# Nanobody mutations against a Micrococcales plasmid stabilization protein

The target, a plasmid stabilization protein from Micrococcales: MTARRVVSTRRADEDIVRALEGYLEAEAREAASDLIQALQDARDLLSMHPSLGSARHAAETGILELRSLALRRFPFILFYTDDADAVRIHRVLHSSRDLPAELTGD

The starting nanobody: EVQLVESGGGQVETGGSLRLSCQASGSIESVAAMAWFRQRPGKEREFVATIRWYDGKITYGSSVKGRFTISRDNAKSTVYLQMNSLKPEDTAVYYCYAFKTFLLSWGQGTQVTVSS

Predicted starting complex, target first:
Amino acid sequence: MTARRVVSTRRADEDIVRALEGYLEAEAREAASDLIQALQDARDLLSMHPSLGSARHAAETGILELRSLALRRFPFILFYTDDADAVRIHRVLHSSRDLPAELTGD
Amino acid sequence: EVQLVESGGGQVETGGSLRLSCQASGSIESVAAMAWFRQRPGKEREFVATIRWYDGKITYGSSVKGRFTISRDNAKSTVYLQMNSLKPEDTAVYYCYAFKTFLLSWGQGTQVTVSS
């Protein structure tokens, strides 16, 4: 099994920072470190198993090849595509958000 | 691609001050944020401070708020942590971290030791 390179868009990196800030502002400092570890574990999982995520959001967003992976122990979902050059993380969104709206614009 | 080198650690007495530096190699204009974390002996790694890159928003952990100040110098690709009113419980290895390309690795860290 060949590991795939996993990369992120700037928008995804900003999503991660906002998630981190949310836990820090709530004074959940250990959760902030655990979030980083969970994201690194998800990166490693997707590197080895890029098809693992659900395709259920592709139709409702109109974004072909979109897959999603729920982050373990945290209410965040990684939205990614398995591109020719890399697995690309596009967004990291809280599961309570209006996901179709967040994924298609603004 | 971006490598981080922490410096400025050392030994200091209670009530003293230290200034930590995190020098980045390569371009950091596209980072989403830079942060400082620390790991006390026998404890989990914990957040200290972060600075969001594009607008400069700063967030501090509650245990250091009012005593520590994070800042940046874009021309030098450097982030600083000014630590004042140091306490023995601030003894830890301090790590710099950058949010770019789906999480960078941790730096090697710099030891801060605060004696009674």

The site comprised two target helices, roughly Asp13 to Glu25 and Arg29 to Arg43, and strands carrying Ser8, Leu78 and Ile89. The nanobody's CDR3 lay against both helices and reached the strands, while CDR2 faced the first helix's glutamates.

Nothing was measured in a lab: the structures were predicted, and each effect was judged from the modelled interface. Numbering is sequential along each chain, not by an antibody scheme. Every mutation was in the nanobody, and each mutant was compared with the template, the best design up to that point.

## Tyr97 to Met

Tyr97, in CDR3, rested on target Ile36. With methionine, the modelled interaction got weaker. Met97 found no steady partner and the pose shifted, suggesting that the ring had helped seat the nanobody.

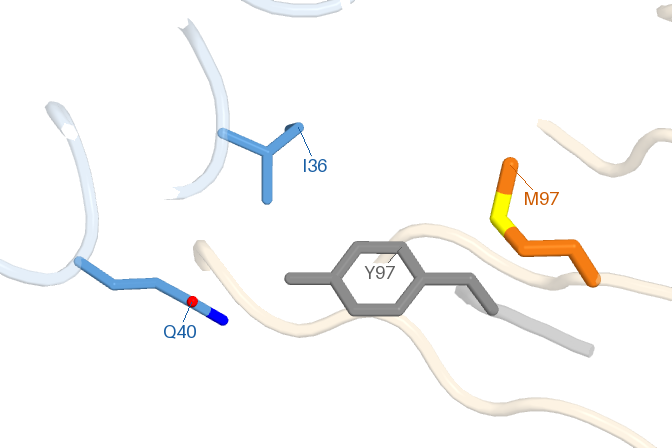
Tyr97 to Met near target Ile36 and Gln40, with the old side chain gray, the new one orange and target residues blue. The close-ups each come from a single predicted structure, whose polar contacts are dashed; the text goes by what most predictions agree on, which may be fewer bonds.

## Phe99 to Gly and Phe102 to Thr

In CDR3, Phe99 covered target Val17, Leu20 and Ile36, while Phe102 sat in a pocket including target Ile16, Leu39, Leu78 and Ile89. Predicted binding was sharply reduced. The model could not place the mutant reliably, plausibly because so much hydrophobic surface was gone.

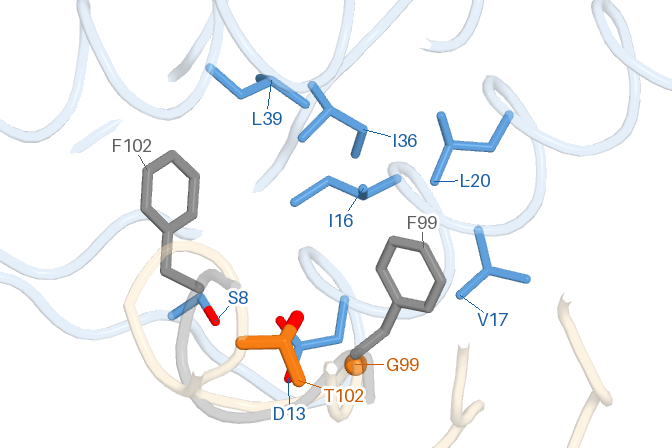
Phe99 to Gly and Phe102 to Thr, with target Ile16, Val17, Leu20, Ile36 and Leu39.

## Tyr97 to Thr and Thr101 to Met

Tyr97 met target Ile36; Thr101, also in CDR3, touched target Val7 and hydrogen-bonded through its backbone to target Asp13. The pair came out behind in the prediction. Met101 kept both contacts but Thr97 had none, making the missing ring the likelier cause.

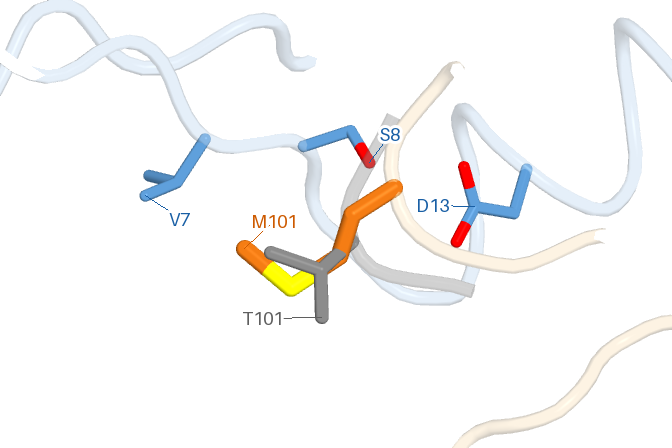
Thr101 to Met, with target Val7, Ser8 and Asp13.

## Thr101 to Asn and Leu104 to Phe

Thr101 lay against target Val7 and Asp13, and CDR3's Leu104 only grazed target Gln40. These mutations were predicted to stabilize the complex, and the mutant became the template. Asn101 added a hydrogen bond to the backbone of target Ser8, while Phe104 spread over target Leu20, Ile36, Leu39 and Gln40. Either could explain the gain.

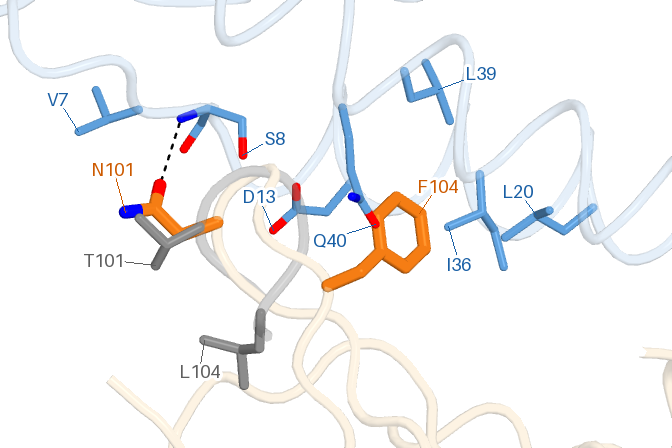
Thr101 to Asn and Leu104 to Phe, with target Ser8, Leu20, Ile36, Leu39 and Gln40.

## Phe99 to Ile

Phe99 now leaned on target Asp13, Ile16 and Val17. Predicted affinity fell with isoleucine. It only brushed those residues, apparently losing packing without offering anything in exchange.

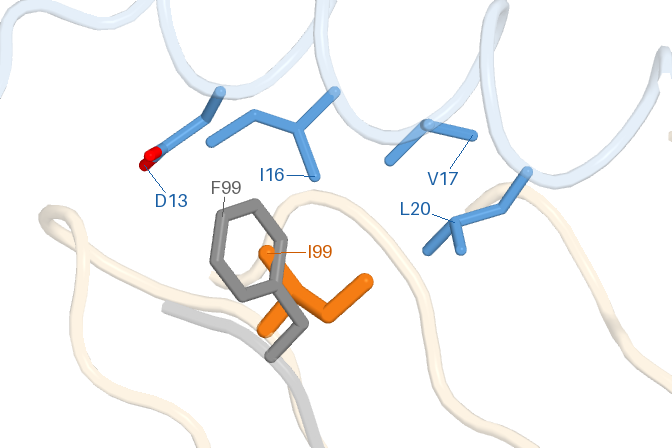
Phe99 to Ile, with target Asp13, Ile16, Val17 and Leu20.

## Asn101 to Arg and Leu103 to Val

Asn101 touched target Val7 and bonded to target Ser8 and Asp13; its CDR3 neighbor Leu103 skimmed target Arg43. The modelled interaction weakened. Val103 changed little, whereas Arg101 kept only the backbone bond to Asp13, perhaps being too long to fit against the strand.

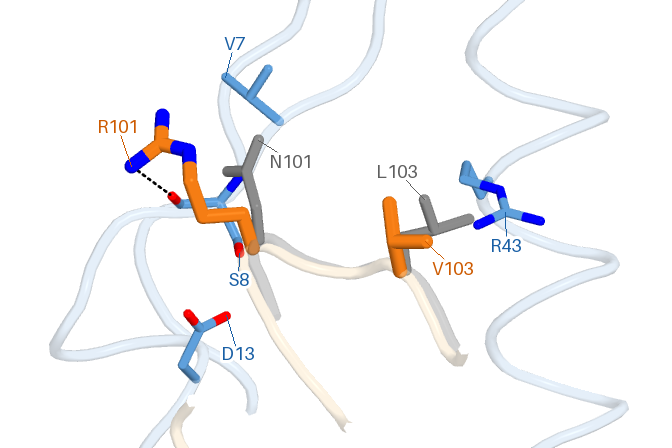
Asn101 to Arg and Leu103 to Val, with target Val7, Ser8, Asp13 and Arg43.

## Arg52 to Lys

Arg52, in CDR2, touched target Val17 and formed a salt bridge with target Glu21. Lysine reduced predicted binding. Both contacts survived, so they do not explain the drop, although the nanobody's Phe37 and Tyr97 slipped off target Ile36.

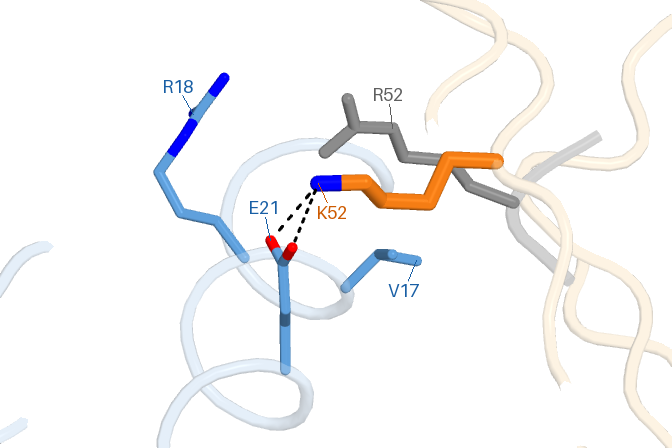
Arg52 to Lys, with target Val17, Arg18 and Glu21.

## Asn101 to Tyr

Asn101 lay beside target Val7 and bonded to Ser8 and Asp13. Tyrosine was predicted to destabilize the complex severely. The strand contacts vanished, as did the backbone bond from the nanobody's Phe102 to Asp13, suggesting that the bulky ring displaced the loop.

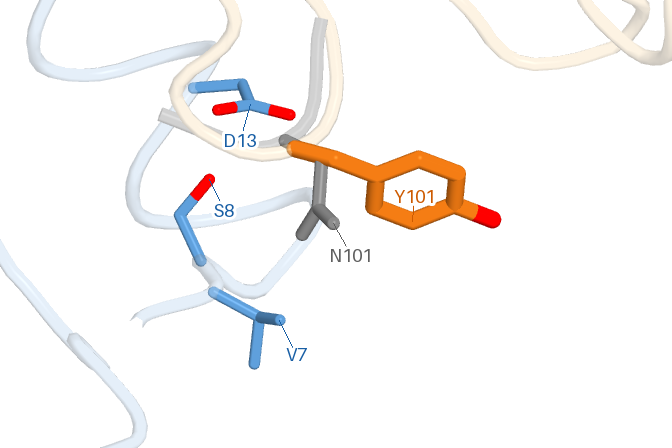
Asn101 to Tyr, with target Val7, Ser8 and Asp13.

## Tyr54 to Ile and Leu103 to Val

CDR2's Tyr54 rested on target Glu14, and Leu103 grazed target Arg43. Predicted binding was essentially unchanged, and the template stayed. Both new residues made only glancing contact. That Val103 was tolerated here points to Arg101 as the earlier liability.

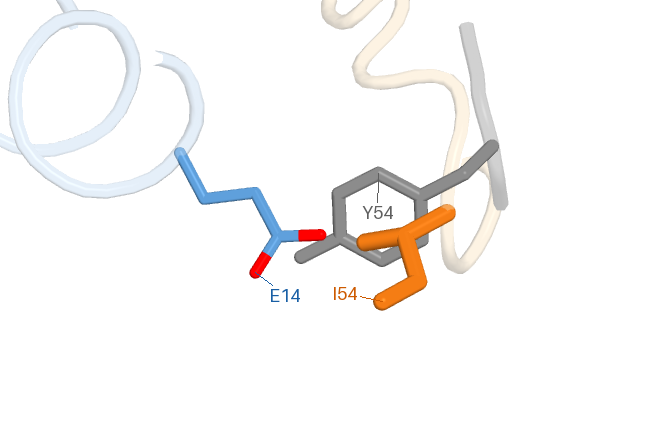
Tyr54 to Ile, with target Glu14.

## Phe99 to Gln

Phe99 lay over target Asp13, Ile16 and Val17. With glutamine, predicted affinity rose greatly, giving a new template. Gln99 hydrogen-bonded to the backbone of Asp13 and still touched Ile16, while the nanobody's Tyr97 reached target Leu20 and Phe104 reached Ile16. The slimmer amide probably supplied a polar anchor and let neighboring rings settle.

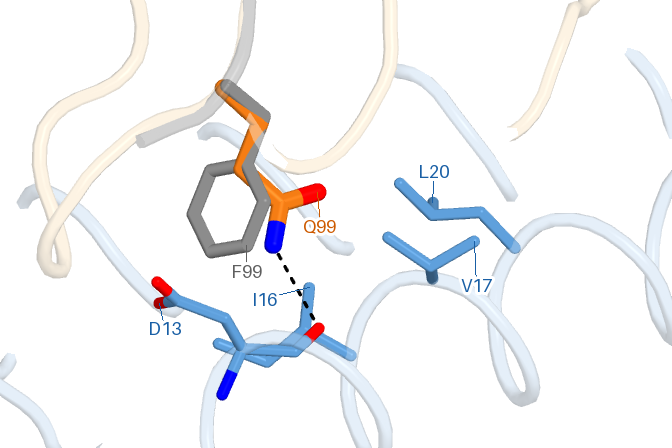
Phe99 to Gln, with target Asp13, Ile16, Val17 and Leu20.

## Leu103 to Gly and Phe104 to Tyr

Leu103 now lay against target Arg43, and Phe104 against target Ile16, Ile36, Leu39 and Gln40. This mutant fell behind in the prediction. Gly103 hardly reached Arg43, and Tyr104 lost Ile16. Glycine's flexibility or a hydroxyl on a greasy patch could be responsible.

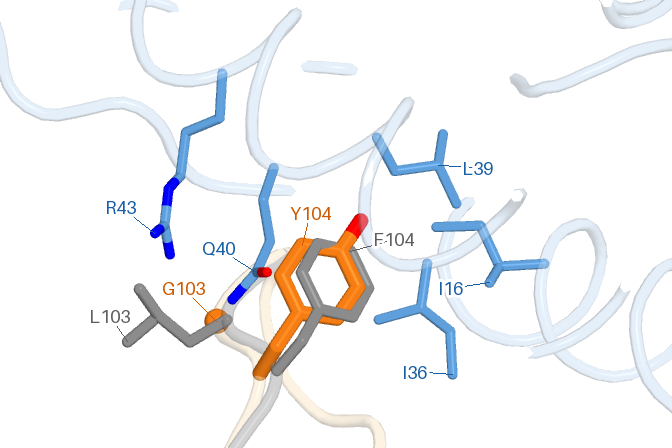
Leu103 to Gly and Phe104 to Tyr, with target Ile16, Ile36, Leu39, Gln40 and Arg43.

## Tyr54 to Ser

Tyr54 touched target Glu14. Serine left the modelled interaction about as strong, and was not kept. It had no steady partner, so the Glu14 contact seemed dispensable.

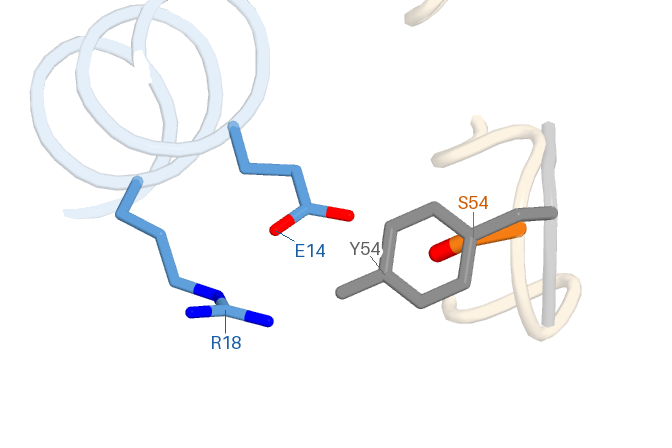
Tyr54 to Ser, with target Glu14 and Arg18.

## Tyr54 to Ser and Phe102 to His

Tyr54 met target Glu14, while Phe102 filled the target's hydrophobic pocket. Predicted affinity fell steeply. Since Ser54 alone was neutral, the loss traced to His102, which touched target Val6 and Val7 but abandoned Ile16, Leu39, Leu78 and Ile89. Its polar ring probably suited that lining poorly.

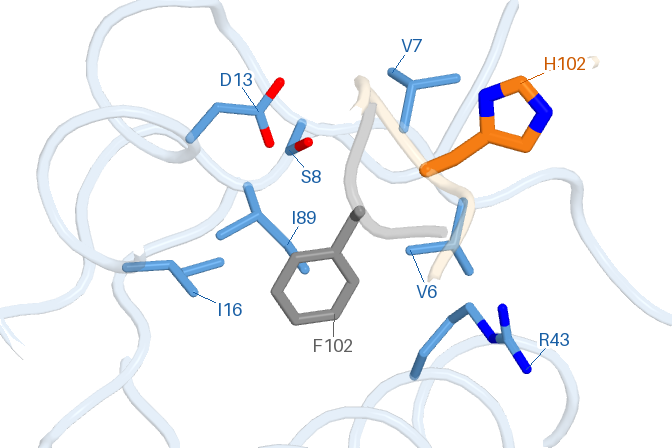
Phe102 to His, with target Val6, Val7, Ile16, Arg43 and Ile89.

## Glu29 to Asp and Gln99 to Leu

The nanobody's Glu29, in CDR1, had no steady partner; Gln99 bonded to the backbone of target Asp13 and touched Ile16. The modelled interaction got much weaker. Asp29 remained unengaged, and Leu99 kept Ile16 but could not make the side-chain hydrogen bond, the likelier cause.

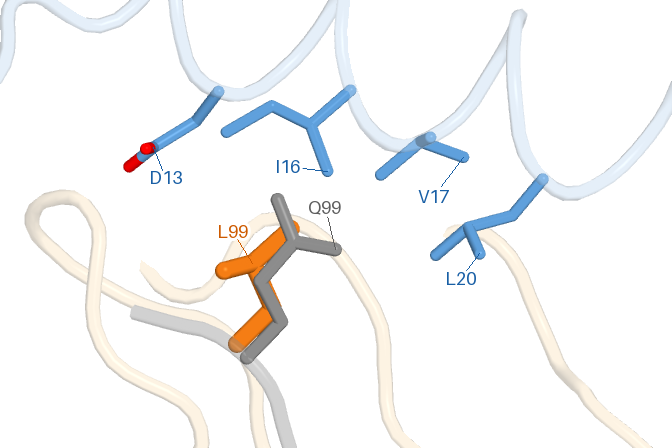
Gln99 to Leu, with target Asp13, Ile16, Val17 and Leu20.

## Trp53 to Leu and Leu103 to Gln

Trp53, in CDR2, made no lasting contact, and Leu103 lay against target Arg43. Predicted binding improved, and this mutant became the template. Leu53 stayed unengaged, while Gln103 hydrogen-bonded to Arg43. An amide suits that charged partner and may explain the gain, though neither mutation was tested alone.

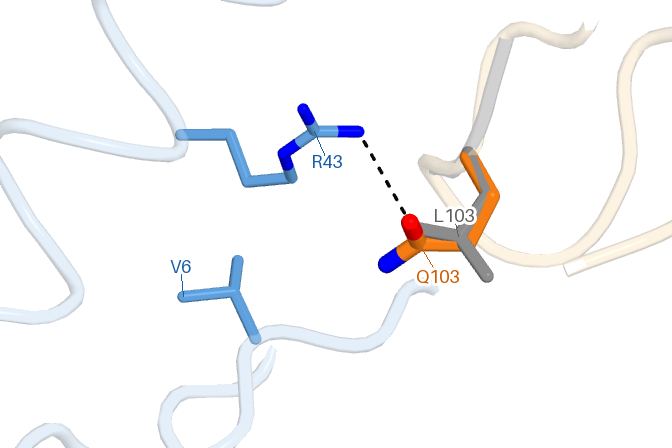
Leu103 to Gln, with target Val6 and Arg43.

## Arg52 to Tyr and Asn101 to Asp

Arg52 paired with target Glu21, and Asn101 bonded to target Ser8 and Asp13. Together the mutations were predicted to destabilize the complex. Tyr52 touched target Glu14 and Val17 without a salt bridge, and Asp101 lost both hydrogen bonds. Each made the nanobody more negative beside an acidic helix, which probably hurt.

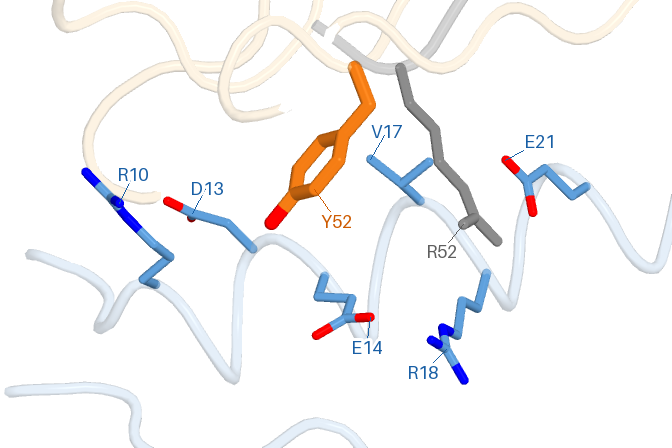
Arg52 to Tyr, with target Glu14, Val17, Arg18 and Glu21.

## Tyr54 to Met and Phe102 to Arg

Tyr54 rested on target Glu14, and Phe102 occupied the target's pocket. The mutant came out far behind in the prediction. No reliable pose emerged; since position 54 had tolerated other changes, a charge at the hydrophobic pocket was the probable cause.

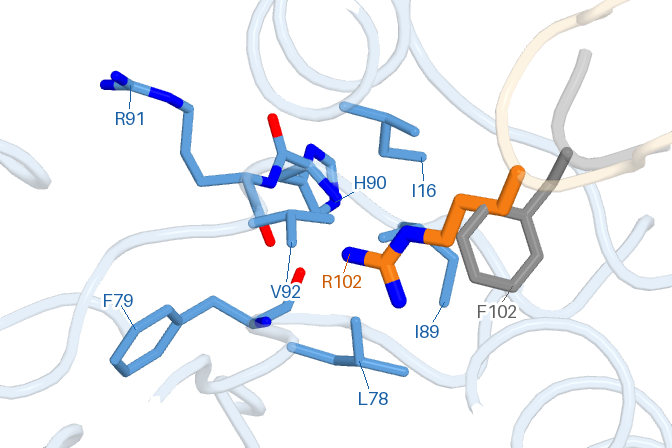
Phe102 to Arg, laid onto the template's pose, with target Ile16, Leu78, Ile89 and Val92.

## Tyr97 to Asn and Phe104 to Tyr

Tyr97 covered target Leu20 and Ile36; Phe104 covered target Ile16, Ile36, Leu39 and Gln40. Predicted binding was reduced. Tyr104 retained those contacts, but Asn97 only brushed Ile36, again suggesting a need for the ring at 97.

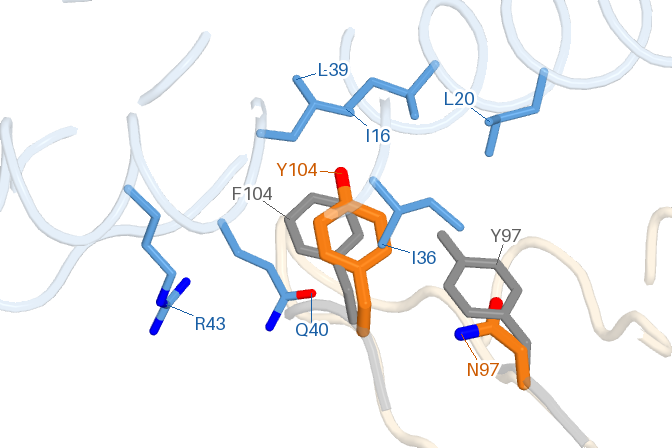
Tyr97 to Asn and Phe104 to Tyr, with target Ile16, Leu20, Ile36 and Leu39.

## Ser30 to Glu and Ala33 to Trp

In CDR1, Ser30 had no steady partner and Ala33 touched target Val17. Predicted affinity dropped. Glu30 stayed unengaged, while Trp33 added packing on target Leu20 and a hydrogen bond to Glu21. However, the nanobody's Tyr97 lost Leu20, so the large ring may have crowded out existing contacts.

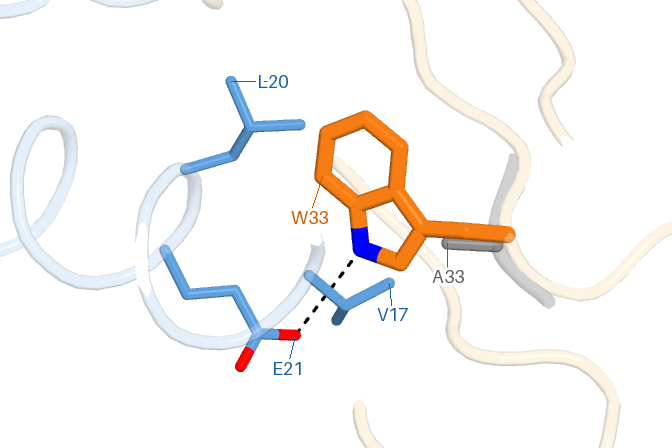
Ala33 to Trp, with target Val17, Leu20 and Glu21.

## The resulting design

The best design carried Trp53 to Leu, Phe99 to Gln, Thr101 to Asn, Leu103 to Gln and Leu104 to Phe. Its modelled interaction was confident and far stronger than the starting one.

Its sequence: EVQLVESGGGQVETGGSLRLSCQASGSIESVAAMAWFRQRPGKEREFVATIRLYDGKITYGSSVKGRFTISRDNAKSTVYLQMNSLKPEDTAVYYCYAQKNFQFSWGQGTQVTVSS

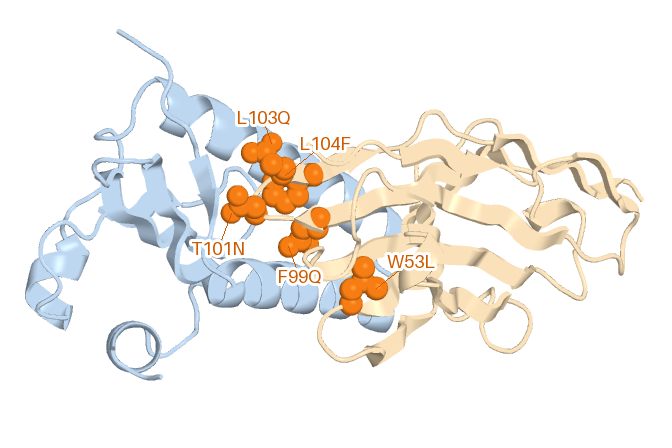
The final complex, with the target pale blue, the nanobody pale orange and changed side chains as orange spheres.

## What this target wanted

The predictions favored a CDR3 that mixed aromatic packing with amide hydrogen bonds. Phe102 filled the pocket of target Ile16, Leu39, Leu78 and Ile89, while Tyr97 and Phe104 covered the helical face around target Ile36. Gln99, bonded to the backbone of target Asp13, was the clearest single gain. Asn101 and Gln103 bonded to target Ser8 and Arg43, though each arrived with a second mutation.

Outside CDR3, arginine was preferred at 52, opposite target Glu21, and position 54 was permissive. Framework Phe37 and Phe47 packed against the helices throughout the starting and final interfaces but were never varied.

The predictions disfavored polar or charged residues at 102, losing the ring at 97, hydrophobic residues in place of Gln99 and bulky ones at 101. On weaker evidence from paired mutations, they also disfavored tyrosine at 104 and tryptophan at 33.